Client: The target is Universal stress protein F from Oceanospirillaceae: MYNKILVALDLQDTPGCEATLQSLNAYITPDMEVELLSVLPGIQMPLVASYLPENIMQEALDSMRAELTQLAAANLPKELEVSIWVTAGKAPKRIVARARDIDADLILIRAMKHGRMEKMMMGSVTAKVVQAADCSVLVAR

The starting binder is: MKKYEVAGLKIYKYKLKDENGKPYSRIVIEVYKNGKVYSILEYRDDDDEDDPNDTLKIYDKDGNLLVDEPADSDFIDFVNYLVRK

Predicted starting complex, target first:
């Protein structure tokens, strides 16, 4: 049914990431392509950004890519075609744009409540993705 | 108090309580250049998203206040990502 799946992962919730990837195994077929995506919050205050080290954003993105690589290796079959995508910005916009860019036929995203702050963030991201996506969205619990 | 070091930053997270016993965190970020403190950023982070105590203050190396602005949620989220471990 699904051939190209974009999996949006929140690296602040490692158990949730592992659960999401393990649940994906129920849908995997030999011909599937999977992309793991994480979005780093962007800094919207240029004055504040000027007080930070010059390469802090790139170092954070590099670390995020390494974490996604490790998660894929630990939770997905070695034979599966997996790619990694990391970017900075607003999560709903980046997720929908990337799904469109790769012609994903499914977006997999977790609707998990982690506390008041994370609850609001995840709820808003999930709702915006569902409303804006051009493909099917699976909201994992 | 937890201490984190990331790419020229030393980040300190203090778990505190306000006058009513409500828990909150104070985040202090020391920015280093050439082995010396260049600036210090600080803000308060708590569980109540509607709390106006989420202000960001930036000081120079001599303790002069340079910035006192409402903290941007994207900045808080970015720092939380840096110290997530």
């Amino acid at each position: 049914m699904y051939n190209k799946i974009l999996v949006a992962l929140d690296l602040q919730d490692t158990p949730g990431c592992e659960a999401t990837l393990q649940s994906l195994n129920a849908y995997i077929t030999p011909d599937m392509e999977v992309e793991l995506l994480s979005v780093l919050p962007g800094i919207q205050m240029p004055l504040v950004a000027s007080y930070l080290p010059e390469n802090i954003m790139q170092e954070a993105l590099d670390s995020m890519r390494a974490e996604l690589t490790q998660l894929a290796a630990a939770n997905l079959p070695k034979e599966l075609e997996v790619s990694i995508w990391v970017t900075a910005g607003k999560a709903p916009k980046r997720i929908v744009a990337r799904a469109r860019d790769i012609d994903a036929d499914l977006i997999l995203i977790r609707a998990m409540k982690h506390g008041r702050m994370e609850k609001m963030m995840m709820g808003s991201v999930t709702a915006k993705v569902v409303q804006a996506a051009d493909c099917s969205v699976l909201v994992a619990r | 108090m937890k201490k984190y070091e990331v790419a020229g930053l030393k980040i300190y997270k203090y778990k505190l309580k306000d006058e009513n016993g409500k828990p909150y965190s104070r985040i202090v970020i020391e920015v280093y250049k050439n082995g010396k403190v260049y600036s210090i950023l600080e803000y308060r982070d708590d569980d109540d998203e509607d709390d106006p105590n989420d202000t960001l203050k930036i000081y120079d190396k001599d303790g002069n206040l340079l910035v006192d602005e409402p903290a941007d949620s994207d900045f808080i989220d970015f720092v939380n990502y840096l110290v997530r471990k």

Consultant: Every structure and binding verdict here is computed rather than measured.

Client: Does E49I/K85Y hold the target more firmly than our first reference, the starting binder?

Consultant: No, less firmly, by prediction. Binder loop position 49 has no lasting target contact either way. Loop residue K85 forms a salt bridge with target E67, which uncharged tyrosine gives up. That loss is a plausible cause, though the substitutions aren't separated.

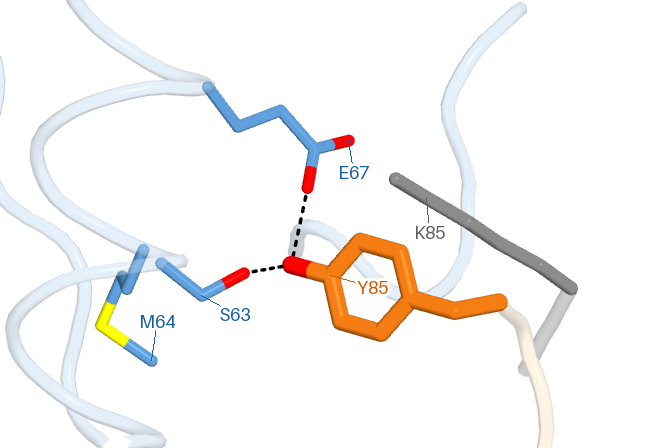
K85Y near target S63, M64 and E67, with the old side chain gray, the new one orange and target residues blue. Dashes in these pictures mark polar contacts in a single prediction; the text goes by what most predictions agree on, which may be fewer bonds.

Client: What's the binding outcome of L9V/D77F?

Consultant: A predicted reduction. Valine in the binder's second strand still meets target P53 and I56, while F77 in its helix keeps target P41 and adds Q12. Despite further contacts elsewhere, the mutant loses. Perhaps the shorter valine fits less snugly, but the contacts don't settle it.

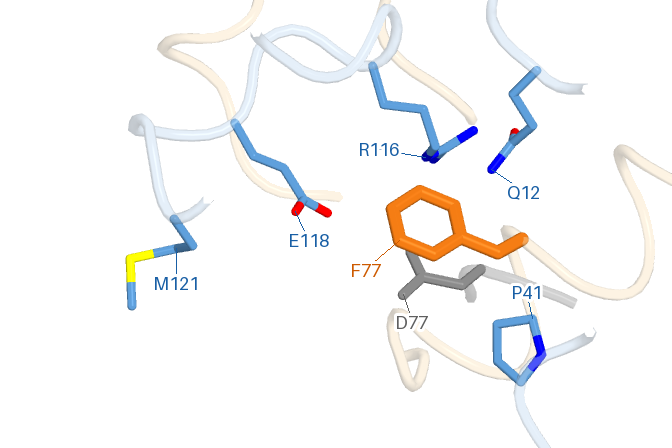
D77F with target Q12, P41, R116, E118 and M121.

Client: Does A7F/Y81F compromise binding?

Consultant: No, it's a predicted improvement and becomes the reference. Binder loop residue A7 reaches only target E59, whereas phenylalanine also covers I56 and A60. In the helix, F81 keeps target L40 and M64 and adds L11, Q12 and P41. Broader nonpolar packing probably helps, though neither substitution can take sole credit.

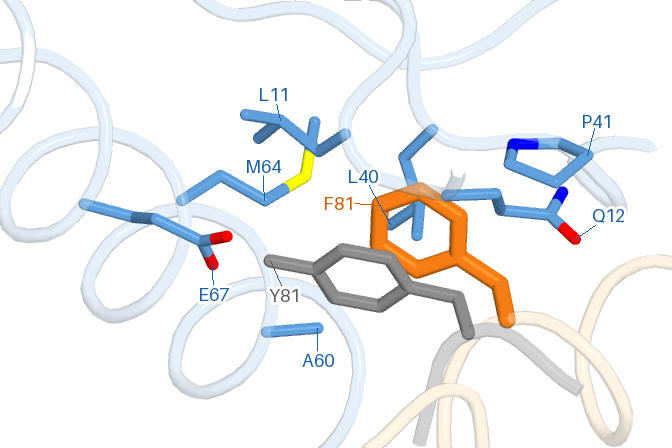
Y81F among target L11, Q12, L40, P41 and M64.

Client: Is the L56I/A71L mutant worse at binding than the reference?

Consultant: No, it's modelled as better, so both substitutions carry forward. In the binder's fifth strand, isoleucine retains leucine's contact with target V48 and adds M45. Loop residue L71 grazes that methionine, where alanine made no stable contact. Better coverage of this greasy patch may outweigh the contacts binder Y38 and S39 lose with target Y51.

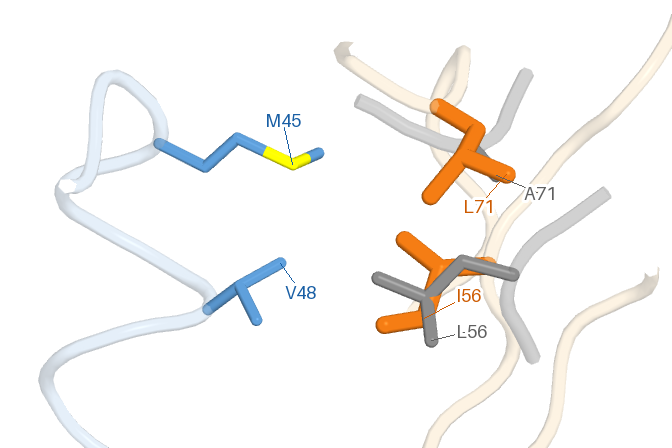
L56I/A71L beside target M45 and V48.

Client: Does V67I/E69L weaken binding?

Consultant: No, predicted binding looks unaffected, and the reference stays. In the binder's sixth strand, I67 meets target L47 and Y51 just as valine does. Position 69 trades packing against target L47 for glancing contacts with M45, L47 and V48.

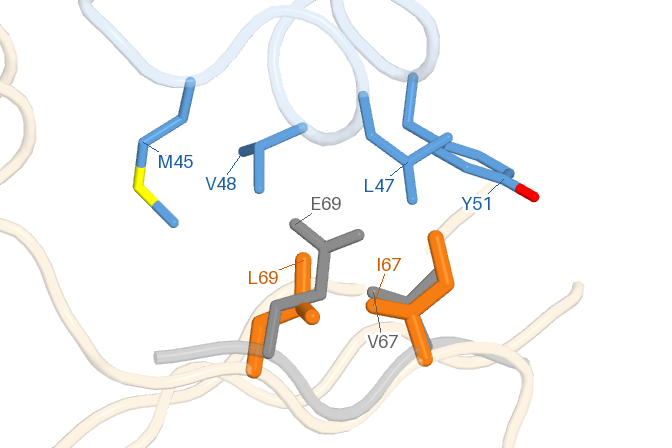
V67I/E69L with target M45, L47, V48 and Y51.

Client: What would you anticipate from L9F/L66V?

Consultant: A large decline in predicted binding. Binder position 9 still meets target P53 and I56, and position 66, in the sixth strand, still meets target Y51. With the partners unchanged, I suspect shape: the ring may crowd its site, or valine may leave a gap.

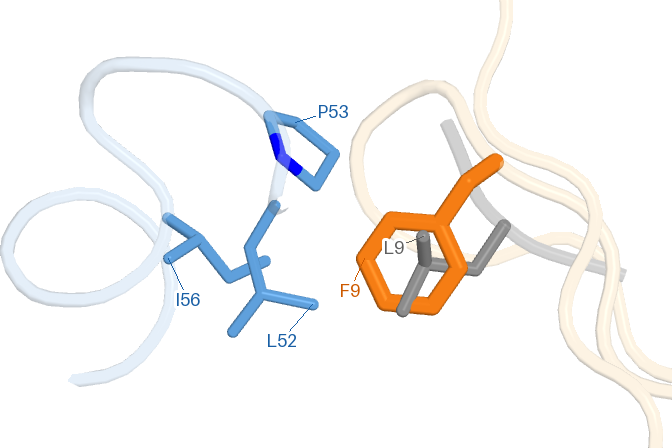
L9F against target L52, P53 and I56.

Client: I'm curious whether S39I/F81Y binds more firmly than the reference.

Consultant: No, it's expected to bind just as firmly, so neither is kept. In the binder's fourth strand, S39 skims target Y51, and isoleucine also skims L52. Binder Y81 keeps target L40 and M64 but loses L11, Q12 and P41. The effects may be small or may cancel.

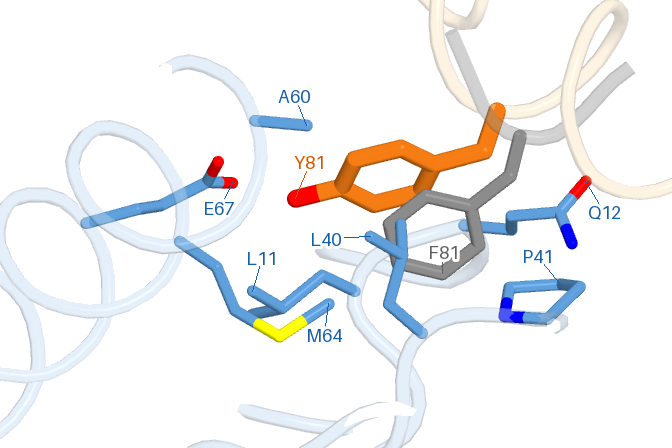
F81Y among target L11, Q12, L40, P41 and M64.

Client: What does V83T do to binding?

Consultant: It improves the prediction and becomes the reference. Neither side chain at this binder helix position consistently touches the target, so contacts don't explain the gain. Threonine is similar in size but more polar, which might suit its surroundings in the binder.

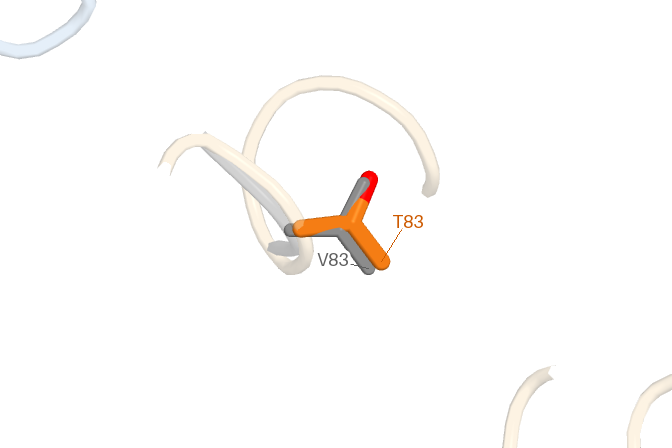
V83T, with no target residue close enough to draw.

Client: Does D48Q/V67L/L71I compromise binding?

Consultant: No, computed binding matches the reference, which stays. Binder loop position 48 gains a faint touch on target R116. L67 keeps target L47 but swaps Y51 for V48, and I71 grazes target M45 as leucine does. Contact seems mostly to be redistributed.

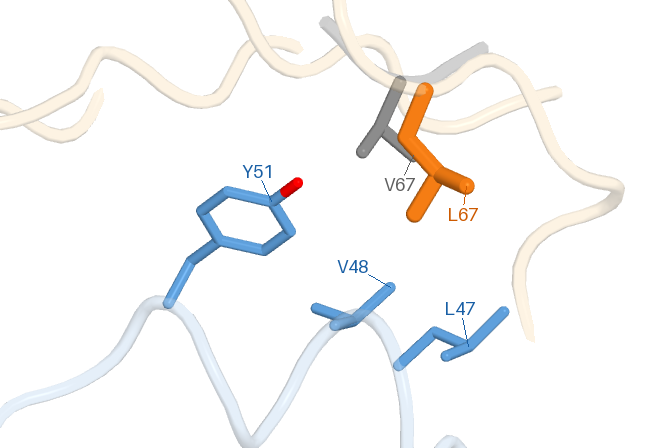
V67L beside target L47, V48 and Y51.

Client: Is D72S/F81Y a worse binder?

Consultant: No, it's predicted to be equivalent and isn't retained. Binder loop position 72 rests against target M45 either way. Binder Y81 loses target L11 and Q12 while holding L40, P41 and M64, suggesting that the lost contacts are dispensable.

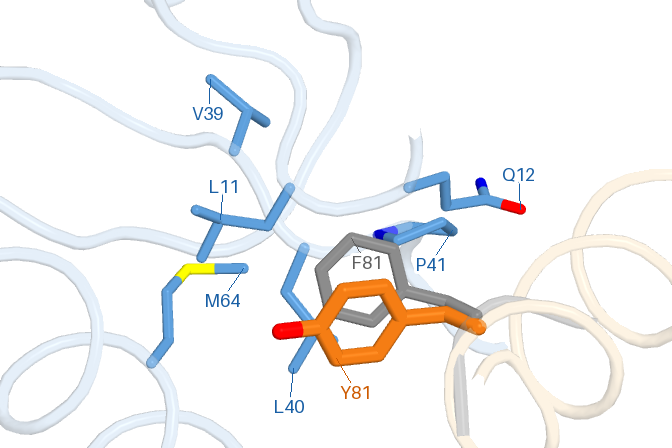
F81Y with target L11, Q12, V39, L40, P41 and M64.

Client: Does Y38T/D47V/D72K weaken binding?

Consultant: No, it strengthens predicted binding and becomes the reference. In the binder's fourth strand, T38 drops a light touch on target Y51. Loop position 47 loses a backbone hydrogen bond to target R116, and K72 meets target M45 as aspartate does. Elsewhere, binder E69 moves from target L47 to M45, which binder I56 releases, while F75 gains target I43 and F78 gains target P41. That repacking or the reduced negative charge may help, but no substitution is isolated.

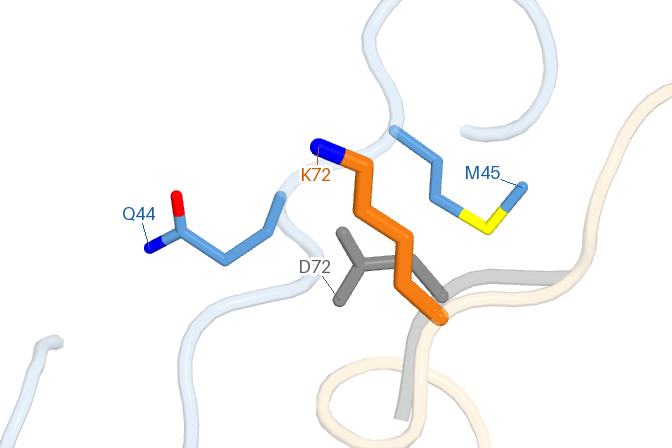
D72K beside target Q44 and M45.

Client: What would you expect from F81W?

Consultant: Essentially no change in modelled binding, so binder F81 stays. The larger ring keeps target Q12, L40, P41 and M64 and exchanges L11 for A60. This mostly nonpolar site appears to accept extra bulk without rewarding it.

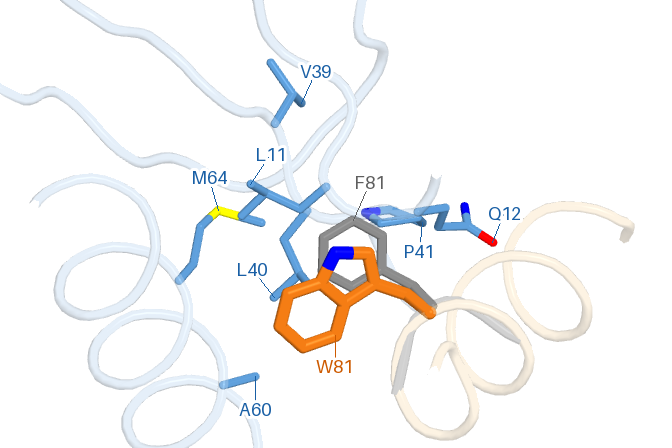
F81W among target L11, Q12, L40, P41, A60 and M64.

Client: Does S39N/I56R leave the target more firmly bound?

Consultant: No, far less firmly, by prediction. Binder N39 sits more fully against target Y51 than serine does, and R56 still meets target V48, but binder D74 loses its salt bridge to target K90 and F75 loses target M45. Putting a long, charged side chain on a hydrophobic patch is the likelier problem, though asparagine may contribute.

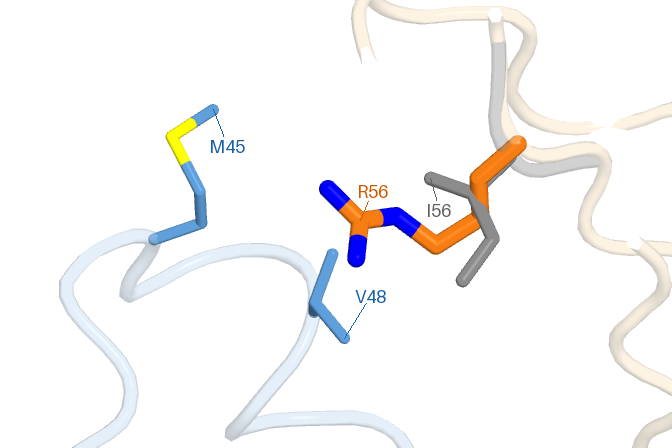
I56R facing target M45 and V48.

Client: What's the outcome of Y32W?

Consultant: No meaningful shift in predicted binding, so the reference stands. Y32, in the binder's third strand, only brushes target P53, and tryptophan makes no persistent contact. The position looks peripheral.

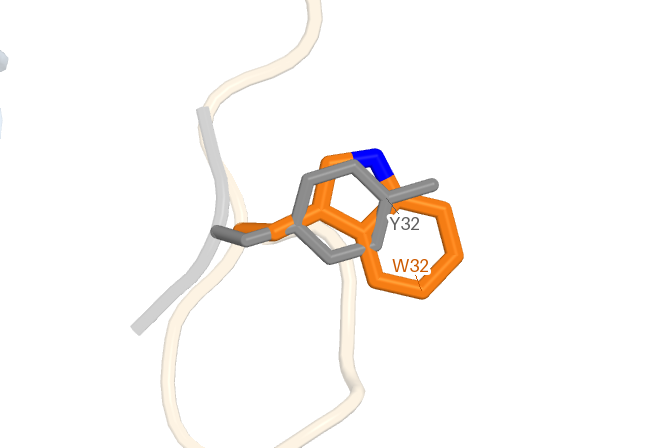
Y32W, with no target residue near enough to show.

Client: Does K33E compromise binding?

Consultant: No, it's expected to match the reference and isn't adopted. K33, also in the third strand, lightly touches target S50, Y51, L52 and P53. Glutamate gives those up, so neither they nor the positive charge seem important.

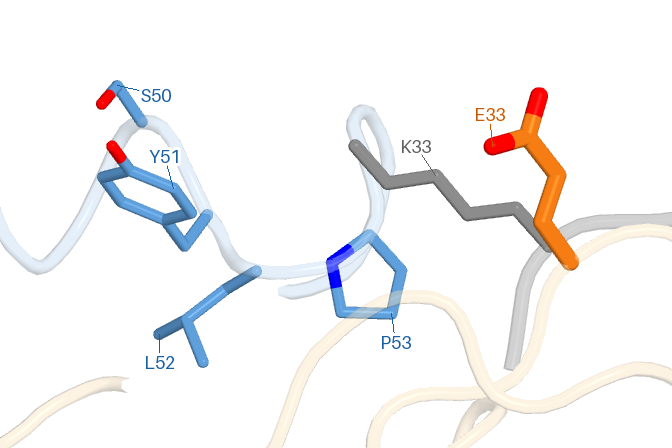
K33E near target S50, Y51, L52 and P53.

Client: Is the I58W mutant worse at binding?

Consultant: Yes, it's predicted to be much worse. In the binder's fifth strand, both side chains meet target V48 and Y51, while binder F78 loses target P41 in the mutant. Tryptophan is hydrophobic too, so its bulk and rigid shape are the probable trouble.

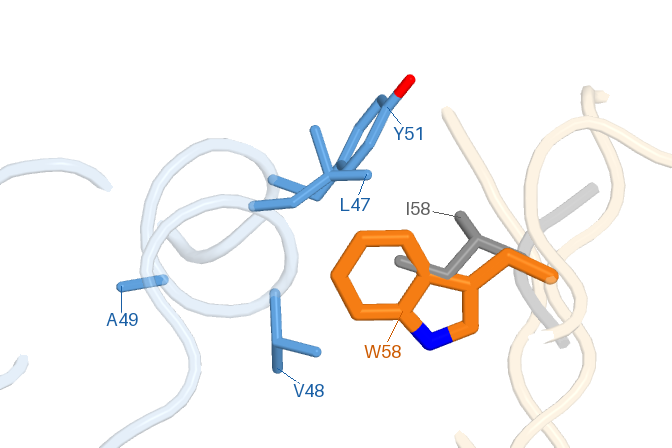
I58W against target L47, V48, A49 and Y51.

Client: Does F7L weaken binding?

Consultant: No, modelled binding looks unaffected, and binder F7 stays. Leucine retains target I56, E59 and A60, losing S63. A sizeable nonpolar side chain apparently suffices without an aromatic ring.

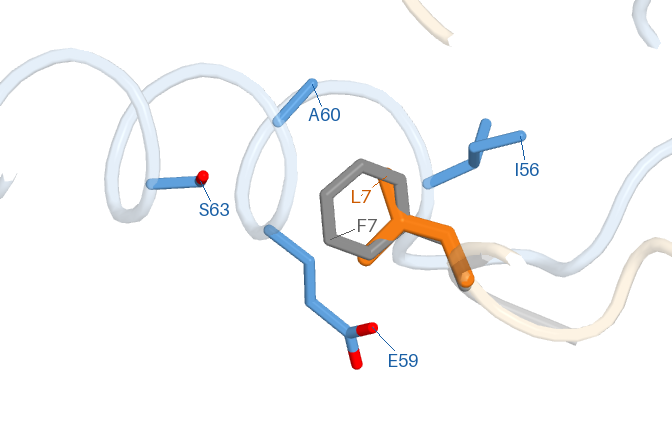
F7L with target I56, E59, A60 and S63.

Client: What would you anticipate from P70T/F81Y?

Consultant: Essentially unchanged predicted binding, so neither carries forward. Position 70, in the binder's sixth strand, skims target M45 either way. Binder Y81 loses target L11 but keeps Q12, L40, P41 and M64, again suggesting tolerance for different rings.

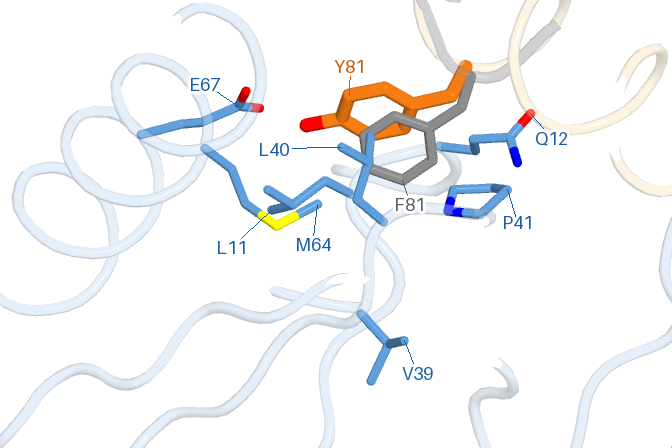
F81Y beside target L11, Q12, L40, P41 and M64.

Client: Does K85R hold the target more firmly than the reference?

Consultant: No, just as firmly in the prediction, so lysine stays. In this reference, binder K85 no longer has a stable target partner, and arginine finds none either. Binder F78 loses target P41 here too, so that loss alone is unlikely to explain I58W.

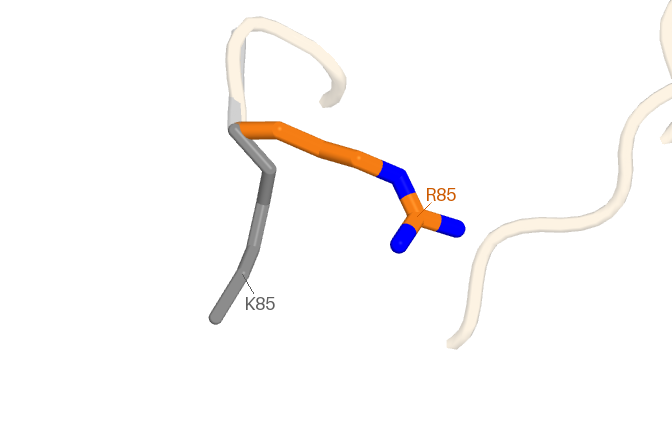
K85R, with no target residue within drawing range.

Client: Which design comes out best overall?

Consultant: The one carrying A7F/Y38T/D47V/L56I/A71L/D72K/Y81F/V83T. It has a confidently modelled interface and is predicted to bind far better than the start. Its sequence is: MKKYEVFGLKIYKYKLKDENGKPYSRIVIEVYKNGKVTSILEYRDDVDEDDPNDTIKIYDKDGNLLVDEPLKSDFIDFVNFLTRK

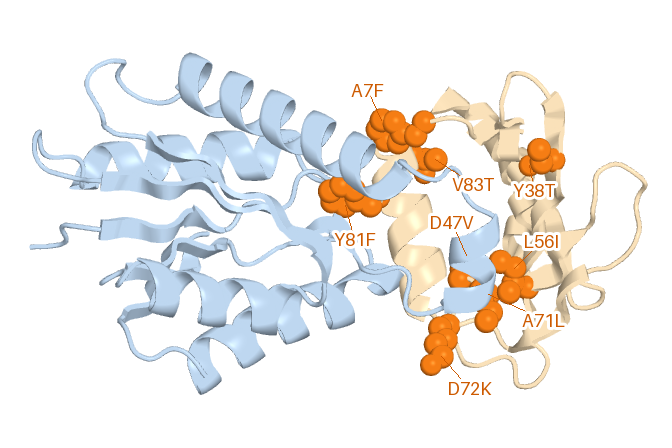
The final complex, with the target pale blue, the binder pale orange and side chains that differ from the start as orange spheres.

Client: What does this target want from a binder?

Consultant: The predictions favor well-fitted hydrophobic coverage. On the binder's strands, that means medium aliphatic side chains: I56 and I58 on target V48, I58, L66 and V67 around target Y51, and L9 and V31 at target P53. Binder loop position 7 suits phenylalanine or leucine against target I56, E59 and A60.

On the binder's helix, the favored design uses aromatics. F75 covers target I43, M45 and V48, F78 spans target L40, P41, I43, I56 and M57, and position 81 accepts phenylalanine, tyrosine or tryptophan against target L40 and M64. Salt bridges join binder D74 to target K90 and binder R84 to target E67. F75, F78, D74 and R84 are never varied, nor is V31, so their roles rest on modelled contacts alone. Away from the interface, threonine is favored over valine at 83.

Avoid tryptophan at binder position 58. Be wary of arginine at 56, resizing L9 or shortening L66, though each of those comes paired with another substitution. Extra contacts or bulk alone don't reliably improve predicted binding; the side chain has to fit its site.